# Substitutions in a minibinder against an RsbRD N-terminal domain

The starting design was a 90-residue helical minibinder modelled against the RsbT co-antagonist protein RsbRD N-terminal domain-containing protein from the Bacteroidota/Chlorobiota group. All structures and outcomes below were computed, not measured, and real binding may differ.

Target: MTLLDLLYNKPDQILLDATNSLVRAHLPHYEKFKESDISERFKKLLHSITKCVEKNSCDELTSYMDRLSDERFSMGFEPTEVQVALNIFEEALWKNIDDLVDEDKQISAMKLISGVISKAKQEMIGEYALLEKS

Starting design: SDIEEEVLEEINRSMKNILGKVVLRLIQRELKKADEEGFSEEEKEKAKKGIRKLLEDFEEILKSRGEEEEFEEFLEKVDNLYEKFLGKRR

Predicted complex (target, then binder):
Amino acid sequence: MTLLDLLYNKPDQILLDATNSLVRAHLPHYEKFKESDISERFKKLLHSITKCVEKNSCDELTSYMDRLSDERFSMGFEPTEVQVALNIFEEALWKNIDDLVDEDKQISAMKLISGVISKAKQEMIGEYALLEKS
Amino acid sequence: SDIEEEVLEEINRSMKNILGKVVLRLIQRELKKADEEGFSEEEKEKAKKGIRKLLEDFEEILKSRGEEEEFEEFLEKVDNLYEKFLGKRR
Repeated sequence: MTLLDLLYNKPDQILLDATNSLVRAHLPHYEKFKESDISERFKKLLHSITKCVEKNSCDELTSYMDRLSDERFSMGFEPTEVQVALNIFEEALWKNIDDLVDEDKQISAMKLISGVISKAKQEMIGEYALLEKS
Repeated sequence: SDIEEEVLEEINRSMKNILGKVVLRLIQRELKKADEEGFSEEEKEKAKKGIRKLLEDFEEILKSRGEEEEFEEFLEKVDNLYEKFLGKRR
């Protein structure tokens, strides 16, 4: 299967892997969330990443990252804590690419996902900077 | 902050291991195939070119993540595979 096939057809496995990894990290600010709240935010992230890959445009991703960052900032999260969640999600995607994507497509898929996650991090950092000025 | 940084280091290590495993598996597949199928010199050169491309992609990803030091250790594994499947190929 291709990367886009993976994102479209295996959302539950990706979400389970990412949610379990974040829960098991036992980070203080995240321990206050229900597991379902974590999974729901990852589901929105997955949707926005899928559209970024499908459309070759990351407008939905940057919009979502602004909203998520506003929420996390208001709750007292530091940027590093949001970065942990983004890296956990990237790891979950790479594991599923290794498991399910055609071997000749795996490296390019991992590169593309790494680039998309980097854009998400850059947007989060920029949004945090704007919020700190207000 | 120390906790988050320790988790990030663990995740990044896991991701490097995943990527390294994928690249190494692809290289092993090509070298084993070349050895078992008795590739011509032209076919061996094409396989080596493909392996160089995989290593370039791996190095690029590591550099973009600030992890380029790991590339040198990985090249030792690749050299061992060349010796194992193609003999003296340097």

The binder's first helix lay along a mostly helical target surface. Its Leu8 and Ile11 met the target around Val84 and Ile88, while its Met15, Ile18 and Leu19 gathered at target Trp94. Further along, binder Lys21, Arg25 and Arg29 faced the target's acidic Asp98 and Glu103. The second helix reached target Glu90, Trp94, Ile107 and Lys111.

Each variant was built on the best design so far, the incumbent, and compared with it. All substitutions were in the binder.

## M15V/R25Q

The predicted interface of M15V/R25Q was much worse than that of the starting design. Valine kept target Glu91 and Trp94 but no longer reached Glu90. Neutral glutamine lost arginine's salt bridges to target Asp98 and Glu103 and its hydrogen bond to Gln106. Either change could have been responsible.

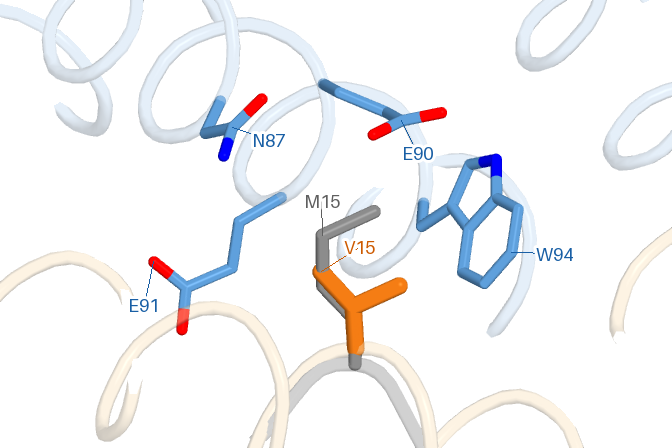
M15V beside target Asn87, Glu90, Glu91 and Trp94, with the old side chain gray, the new one orange and target residues blue. The close-ups each come from a single predicted structure, whose polar contacts are dashed; the text counts only contacts that most of the models share.

## R25E/R65S

The model suggested that R25E/R65S lowered affinity. Glu25 put a negative charge near target Asp98 and Glu103, where arginine had formed salt bridges, and Ser65 gave up the bridge to target Glu90. Repulsion and lost attraction probably combined.

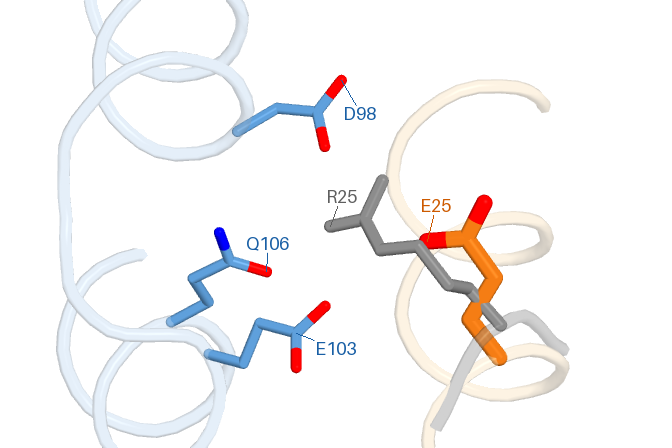
R25E with target Asp98, Glu103 and Gln106.

## L26M/L54F

With L26M/L54F, the binder was predicted to bind less tightly. Met26 added target Ile107 to its Glu103 contact, and Phe54 rested against Ile107, which leucine had only grazed. However, the pose shifted and binder Glu4 left target Thr80 and Glu81. Extra bulk at one end may have displaced the other.

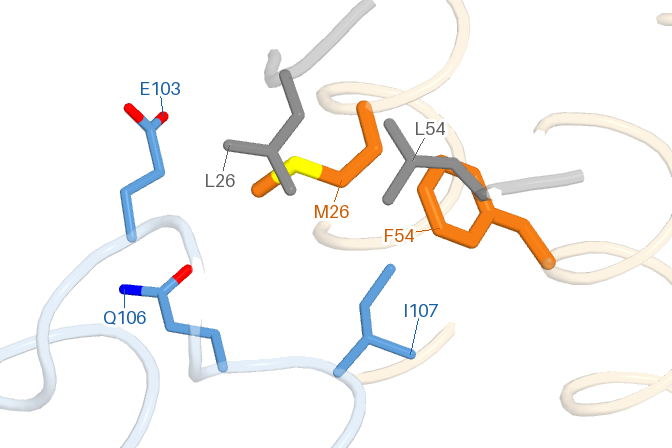
L26M and L54F with target Glu103, Gln106 and Ile107.

## S14H/R29K

Predicted affinity after S14H/R29K was about unchanged. Histidine preserved serine's hydrogen bond to target Glu91 and added packing, while lysine preserved arginine's salt bridge to target Glu103. The starting design remained the incumbent.

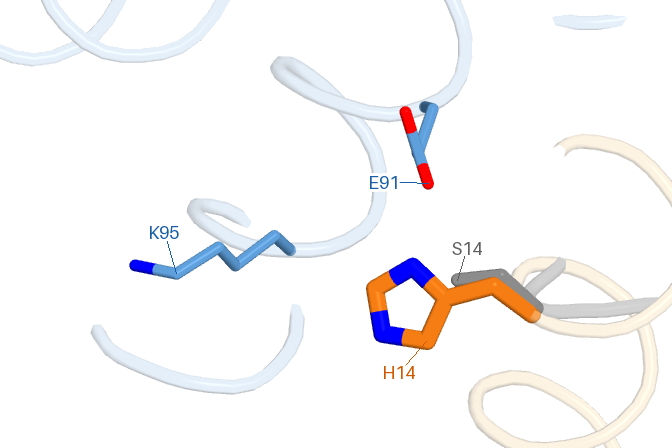
S14H with target Glu91 and Lys95.

## L8V/N12H

L8V/N12H gave a modelled interface likely worse than the incumbent's. Leucine had lain against target Gln83, Val84 and Asn87, but the shorter valine only brushed the last two. His12 lost asparagine's hydrogen bond to target Asn87, so both substitutions loosened the same patch.

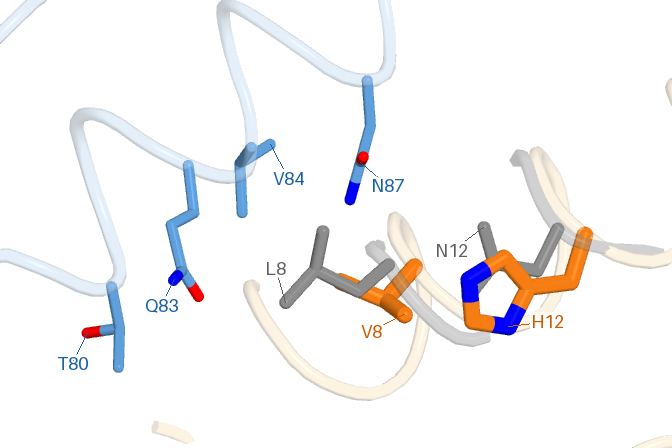
L8V and N12H with target Thr80, Gln83, Val84 and Asn87.

## M15F/I18L

The model put affinity for M15F/I18L far below the incumbent's. Phe15 retained target Glu90 and Trp94 but lost Glu91, as did binder Ile11. Leu18 lost isoleucine's contact with target Trp94 and scarcely reached Lys95. A rigid ring may have fitted less well than flexible methionine, although the pair left this unresolved.

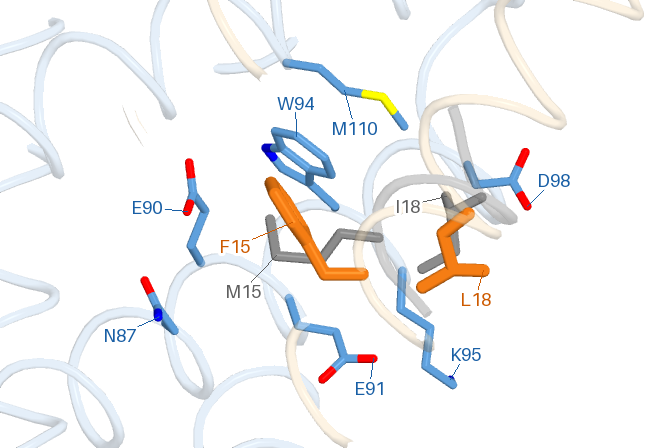
M15F and I18L with target residues including Glu90, Glu91, Trp94 and Lys95.

## M15A/D57Q

The binder carrying M15A/D57Q was expected to bind less tightly. Alanine, like valine, kept target Glu91 and Trp94 but fell short of Glu90. Gln57 stayed against target Ile107 but lacked the charge for aspartate's salt bridge to Lys111. A new hydrogen bond from binder Ser64 to target Ser114 evidently did not compensate.

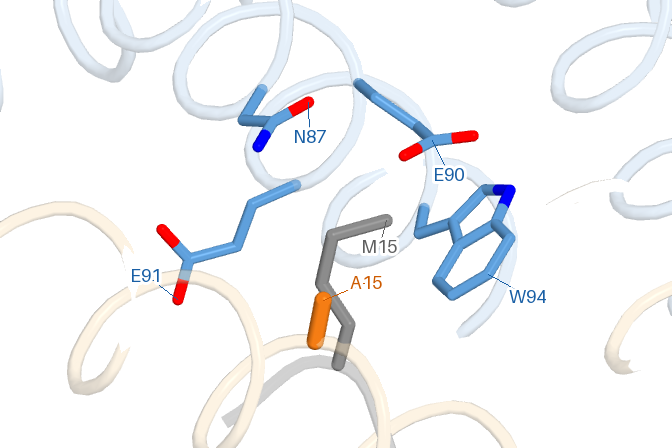
M15A with target Asn87, Glu90, Glu91 and Trp94.

## I11F/D57E

Computed affinity fell sharply with I11F/D57E. Isoleucine had nestled against target Asn87, Ile88 and Glu91, whereas phenylalanine made no lasting contact, perhaps because the ring did not fit. Glu57 still touched target Lys111 but lost the salt bridge and the contact with Ile107.

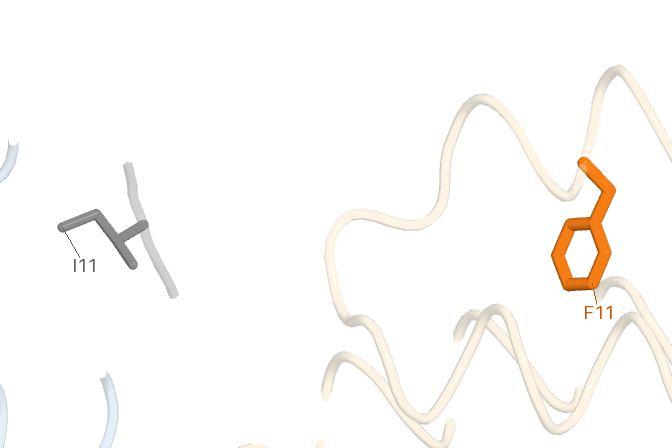
I11F, with the old binder laid onto the new pose and no target residue close enough to draw.

## I18L/K77E

The predicted interface of I18L/K77E was better, and this variant became the incumbent. Leu18 kept target Trp94 and Lys95 and added Asp98 and Met110, plausibly because leucine branches farther from the backbone. Position 77, in the third helix, made no persistent target contact with either residue. The contacts thus pointed to Leu18 and cast suspicion on Phe15 in M15F/I18L, though neither substitution was tested alone.

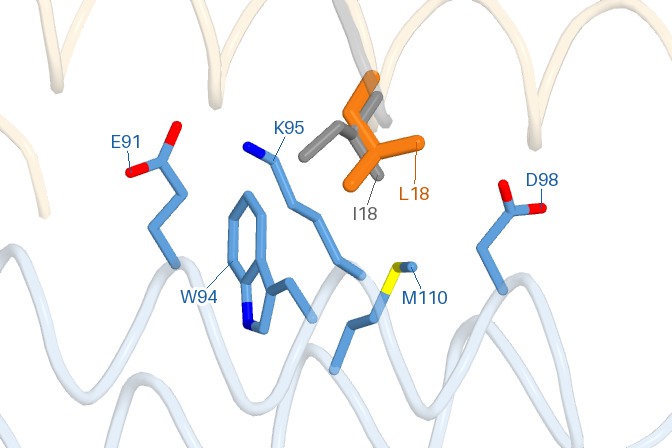
I18L with target Glu91, Trp94, Lys95, Asp98 and Met110.

## L18N/V22N

The model suggested that L18N/V22N left affinity far lower, and it could not place the binder reliably. Leu18 and Val22 had together covered target residues including Trp94, Ile107 and Met110. Polar amides, which are costly to bury without hydrogen-bond partners, probably suited this hydrophobic patch poorly.

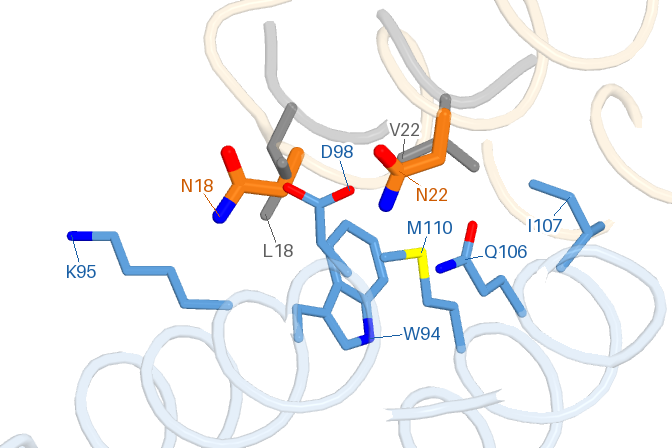
L18N and V22N laid onto the earlier design's pose, with target residues including Trp94, Ile107 and Met110.

## L8M/I11R/R29K/E60R

With L8M/I11R/R29K/E60R, predicted binding was weaker. The pose shifted, and none of the new side chains held a target contact. The packing around target Val84 and Ile88 at these positions disappeared, as did their salt bridges to Glu103 and Lys111. Since R29K had been tolerated earlier, the other substitutions were likelier causes.

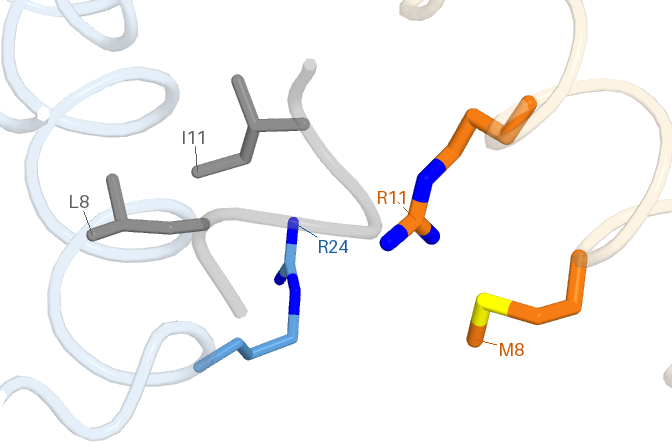
I11R and L8M near target Arg24, with the old binder laid onto the new pose.

## R29D/L54E/D57E/R65H

Modelled affinity after R29D/L54E/D57E/R65H was much lower. Asp29 replaced a salt bridge to target Glu103 with like charges, and Glu54 set a carboxylate against hydrophobic target Ile107, where leucine had been. His65 lost arginine's bridge to target Glu90. Glu57 kept the bridge to target Lys111 this time but left Ile107.

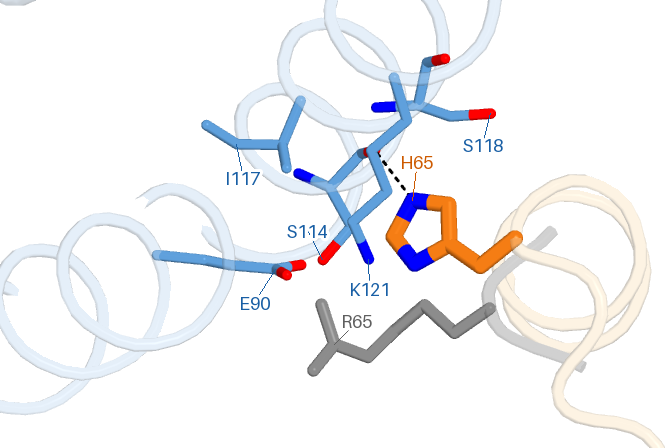
R65H with target residues including Glu90, Ser114 and Lys121, the old binder laid onto the new pose.

## K21D/R29A

K21D/R29A gave a predicted interface about equal to the incumbent's and was not retained. The salt bridges from binder Lys21 to target Asp98 and from binder Arg29 to target Glu103 vanished, and binder Arg25 also lost its bridge to Glu103. These interactions apparently contributed little, perhaps because water competes for exposed charges.

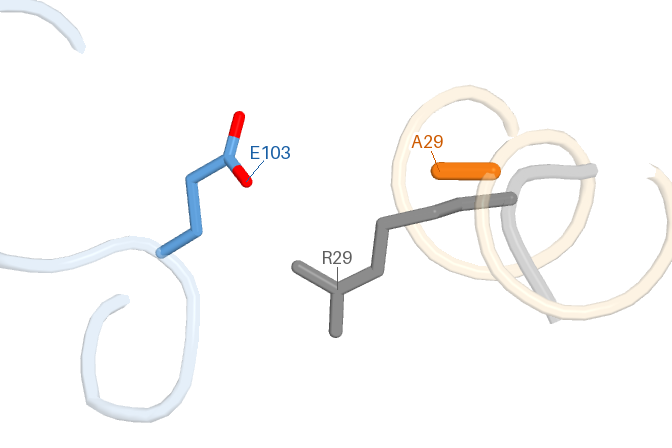
R29A with target Glu103.

## V7M/L8K

The model indicated lower affinity for V7M/L8K. Met7 touched target Ala25 as valine had. Lys8 hydrogen-bonded to target Gln83 and kept Val84, but lost leucine's contact with Asn87, and binder Asn12 lost its hydrogen bond there too. The new polar contact seemed a poor exchange for leucine's fit.

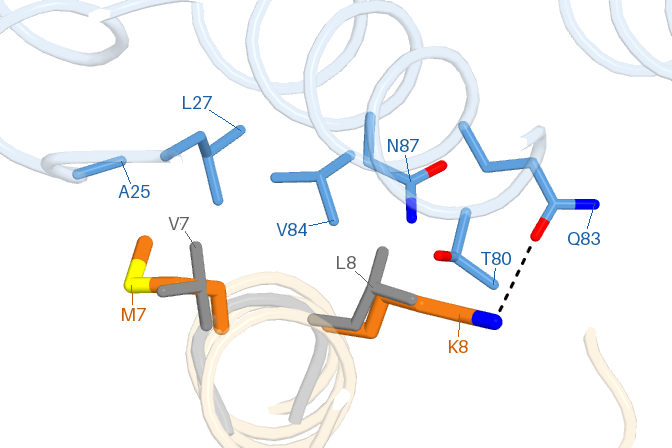
V7M and L8K with target residues including Ala25, Gln83, Val84 and Asn87.

## M15F/N17F/R25K/E83I

The binder with M15F/N17F/R25K/E83I was predicted to bind far less tightly. Phe15 kept methionine's partners and added target Asn87, yet binder Glu4 and Val7 lost contacts. Lys25 bridged only to target Asp98, giving up arginine's links to Glu103 and Gln106. Binder positions 17 and 83 had no regular target contact before or after.

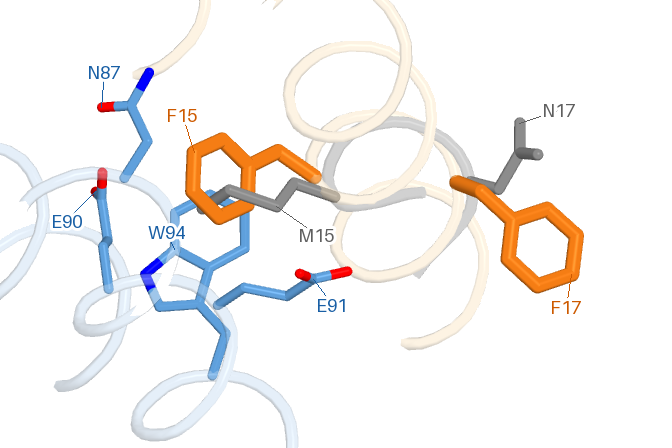
M15F and N17F with target Asn87, Glu90, Glu91 and Trp94.

## E4L/L8Y/M15R/L19F

Expected affinity dropped steeply with E4L/L8Y/M15R/L19F. Leu4 removed a like-charge pairing with target Glu81 but lost Leu27 and Val84, while Tyr8 kept only target Val84. Arg15 gained a salt bridge to target Glu90 and a hydrogen bond to Asn87, but approached the positive Lys121. Phe19 extended from target Trp94 to Ile107 and Met110. The larger residues may have disturbed the helix's seating despite these gains.

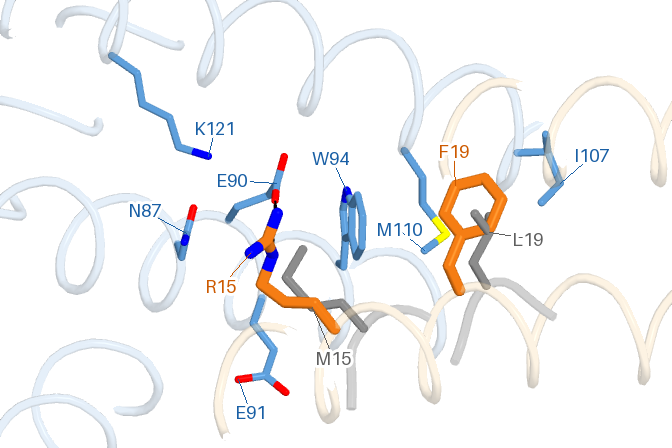
M15R and L19F with target residues including Glu90, Trp94, Met110 and Lys121.

## N17F/L54I/S64N/N80F

The modelled interface of N17F/L54I/S64N/N80F was better, making it the new incumbent. Ser64 had only skimmed target Ser114. The longer asparagine hydrogen-bonded to it, lay against Ser114 and Gly115, and made a backbone hydrogen bond with Ser118. Ile54 touched target Ile107 more lightly than leucine had, and binder positions 17 and 80 remained without stable target contacts. Asn64 was the likeliest contributor, although it was not isolated.

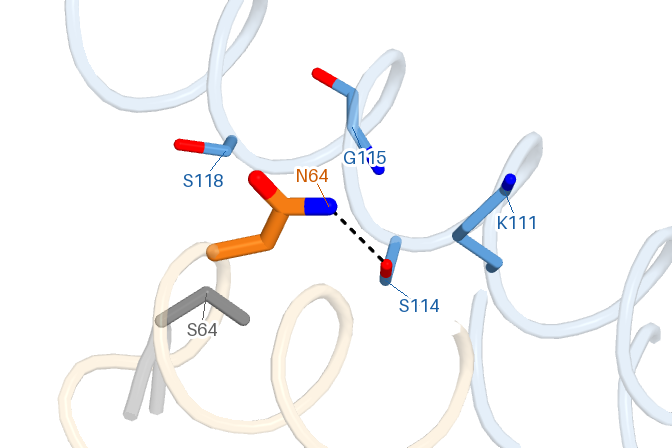
S64N with target Lys111, Ser114, Gly115 and Ser118.

## V23A/F74V

The model suggested that V23A/F74V reduced affinity. Position 23 only grazed target Ile107 before and after, and position 74 had no lasting target contact, so the direct contacts did not explain the result. Smaller side chains may have weakened the binder's own packing, as its Leu19 lost target Met110 and its Leu26 lost target Glu103.

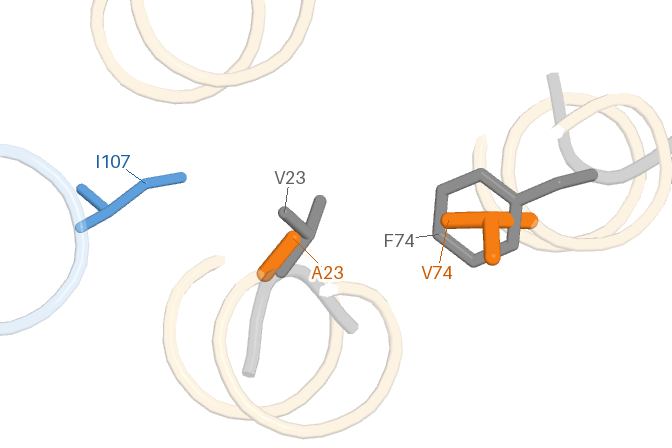
V23A and F74V with target Ile107.

## I11H/L26K

With I11H/L26K, binding was predicted to be looser. His11 gained a hydrogen bond to target Glu91 and kept Ile88, but lost isoleucine's contact with Asn87. Lys26 kept target Ile107 but left Glu103, forming no salt bridge despite the opposite charge. Polar groups apparently did not replace the fit of the aliphatic pair.

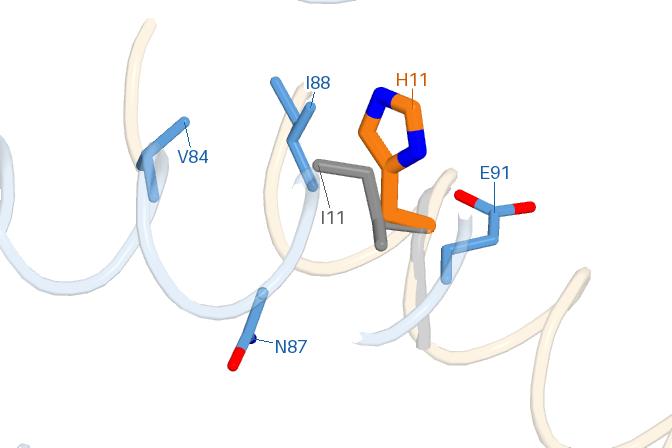
I11H with target Val84, Asn87, Ile88 and Glu91.

## The final design and what the target favors

The best design combined I18L/K77E with N17F/L54I/S64N/N80F. Its interface was predicted with confidence and was better than that of the start.

Final design: SDIEEEVLEEINRSMKFLLGKVVLRLIQRELKKADEEGFSEEEKEKAKKGIRKILEDFEEILKNRGEEEEFEEFLEEVDFLYEKFLGKRR

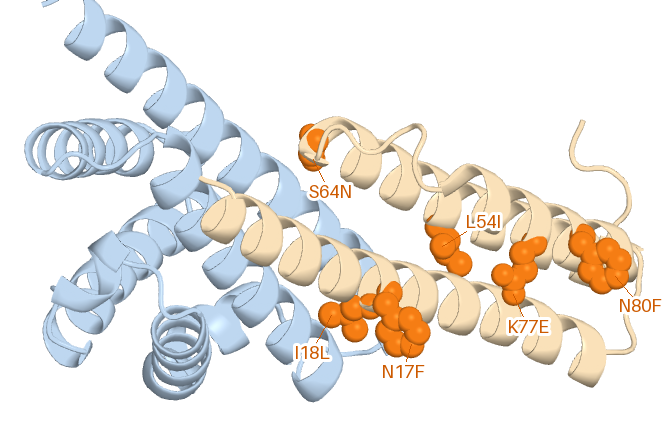
The final complex, with the target pale blue, the binder pale orange and side chains that differ from the start as orange spheres.

The predictions favored medium-sized, nonpolar side chains along the binder's first helix: Leu8 and Ile11 near target Val84, Asn87 and Ile88, Met15 against target Glu90, Glu91 and Trp94, and Leu18, Leu19 and Val22 over target Trp94 and Met110. Every variant replacing Leu8, Ile11 or Met15 fared worse, though each also carried other substitutions.

Around this core, the model favored binder Asn12 at target Asn87, Asn64 at target Ser114 and Ser118, and the charge pairs of Arg25 with target Asp98, Asp57 with target Lys111 and Arg65 with target Glu90. Binder positions 14, 21 and 29 were more tolerant.

The predictions argued against aromatic or charged residues at binder positions 8, 11 and 15, polar residues at 18 and 22 together, acids at 25 or 29 that approach the target's acidic patch, and trimming the pair at 23 and 74. Added contacts alone did not ensure better predicted binding.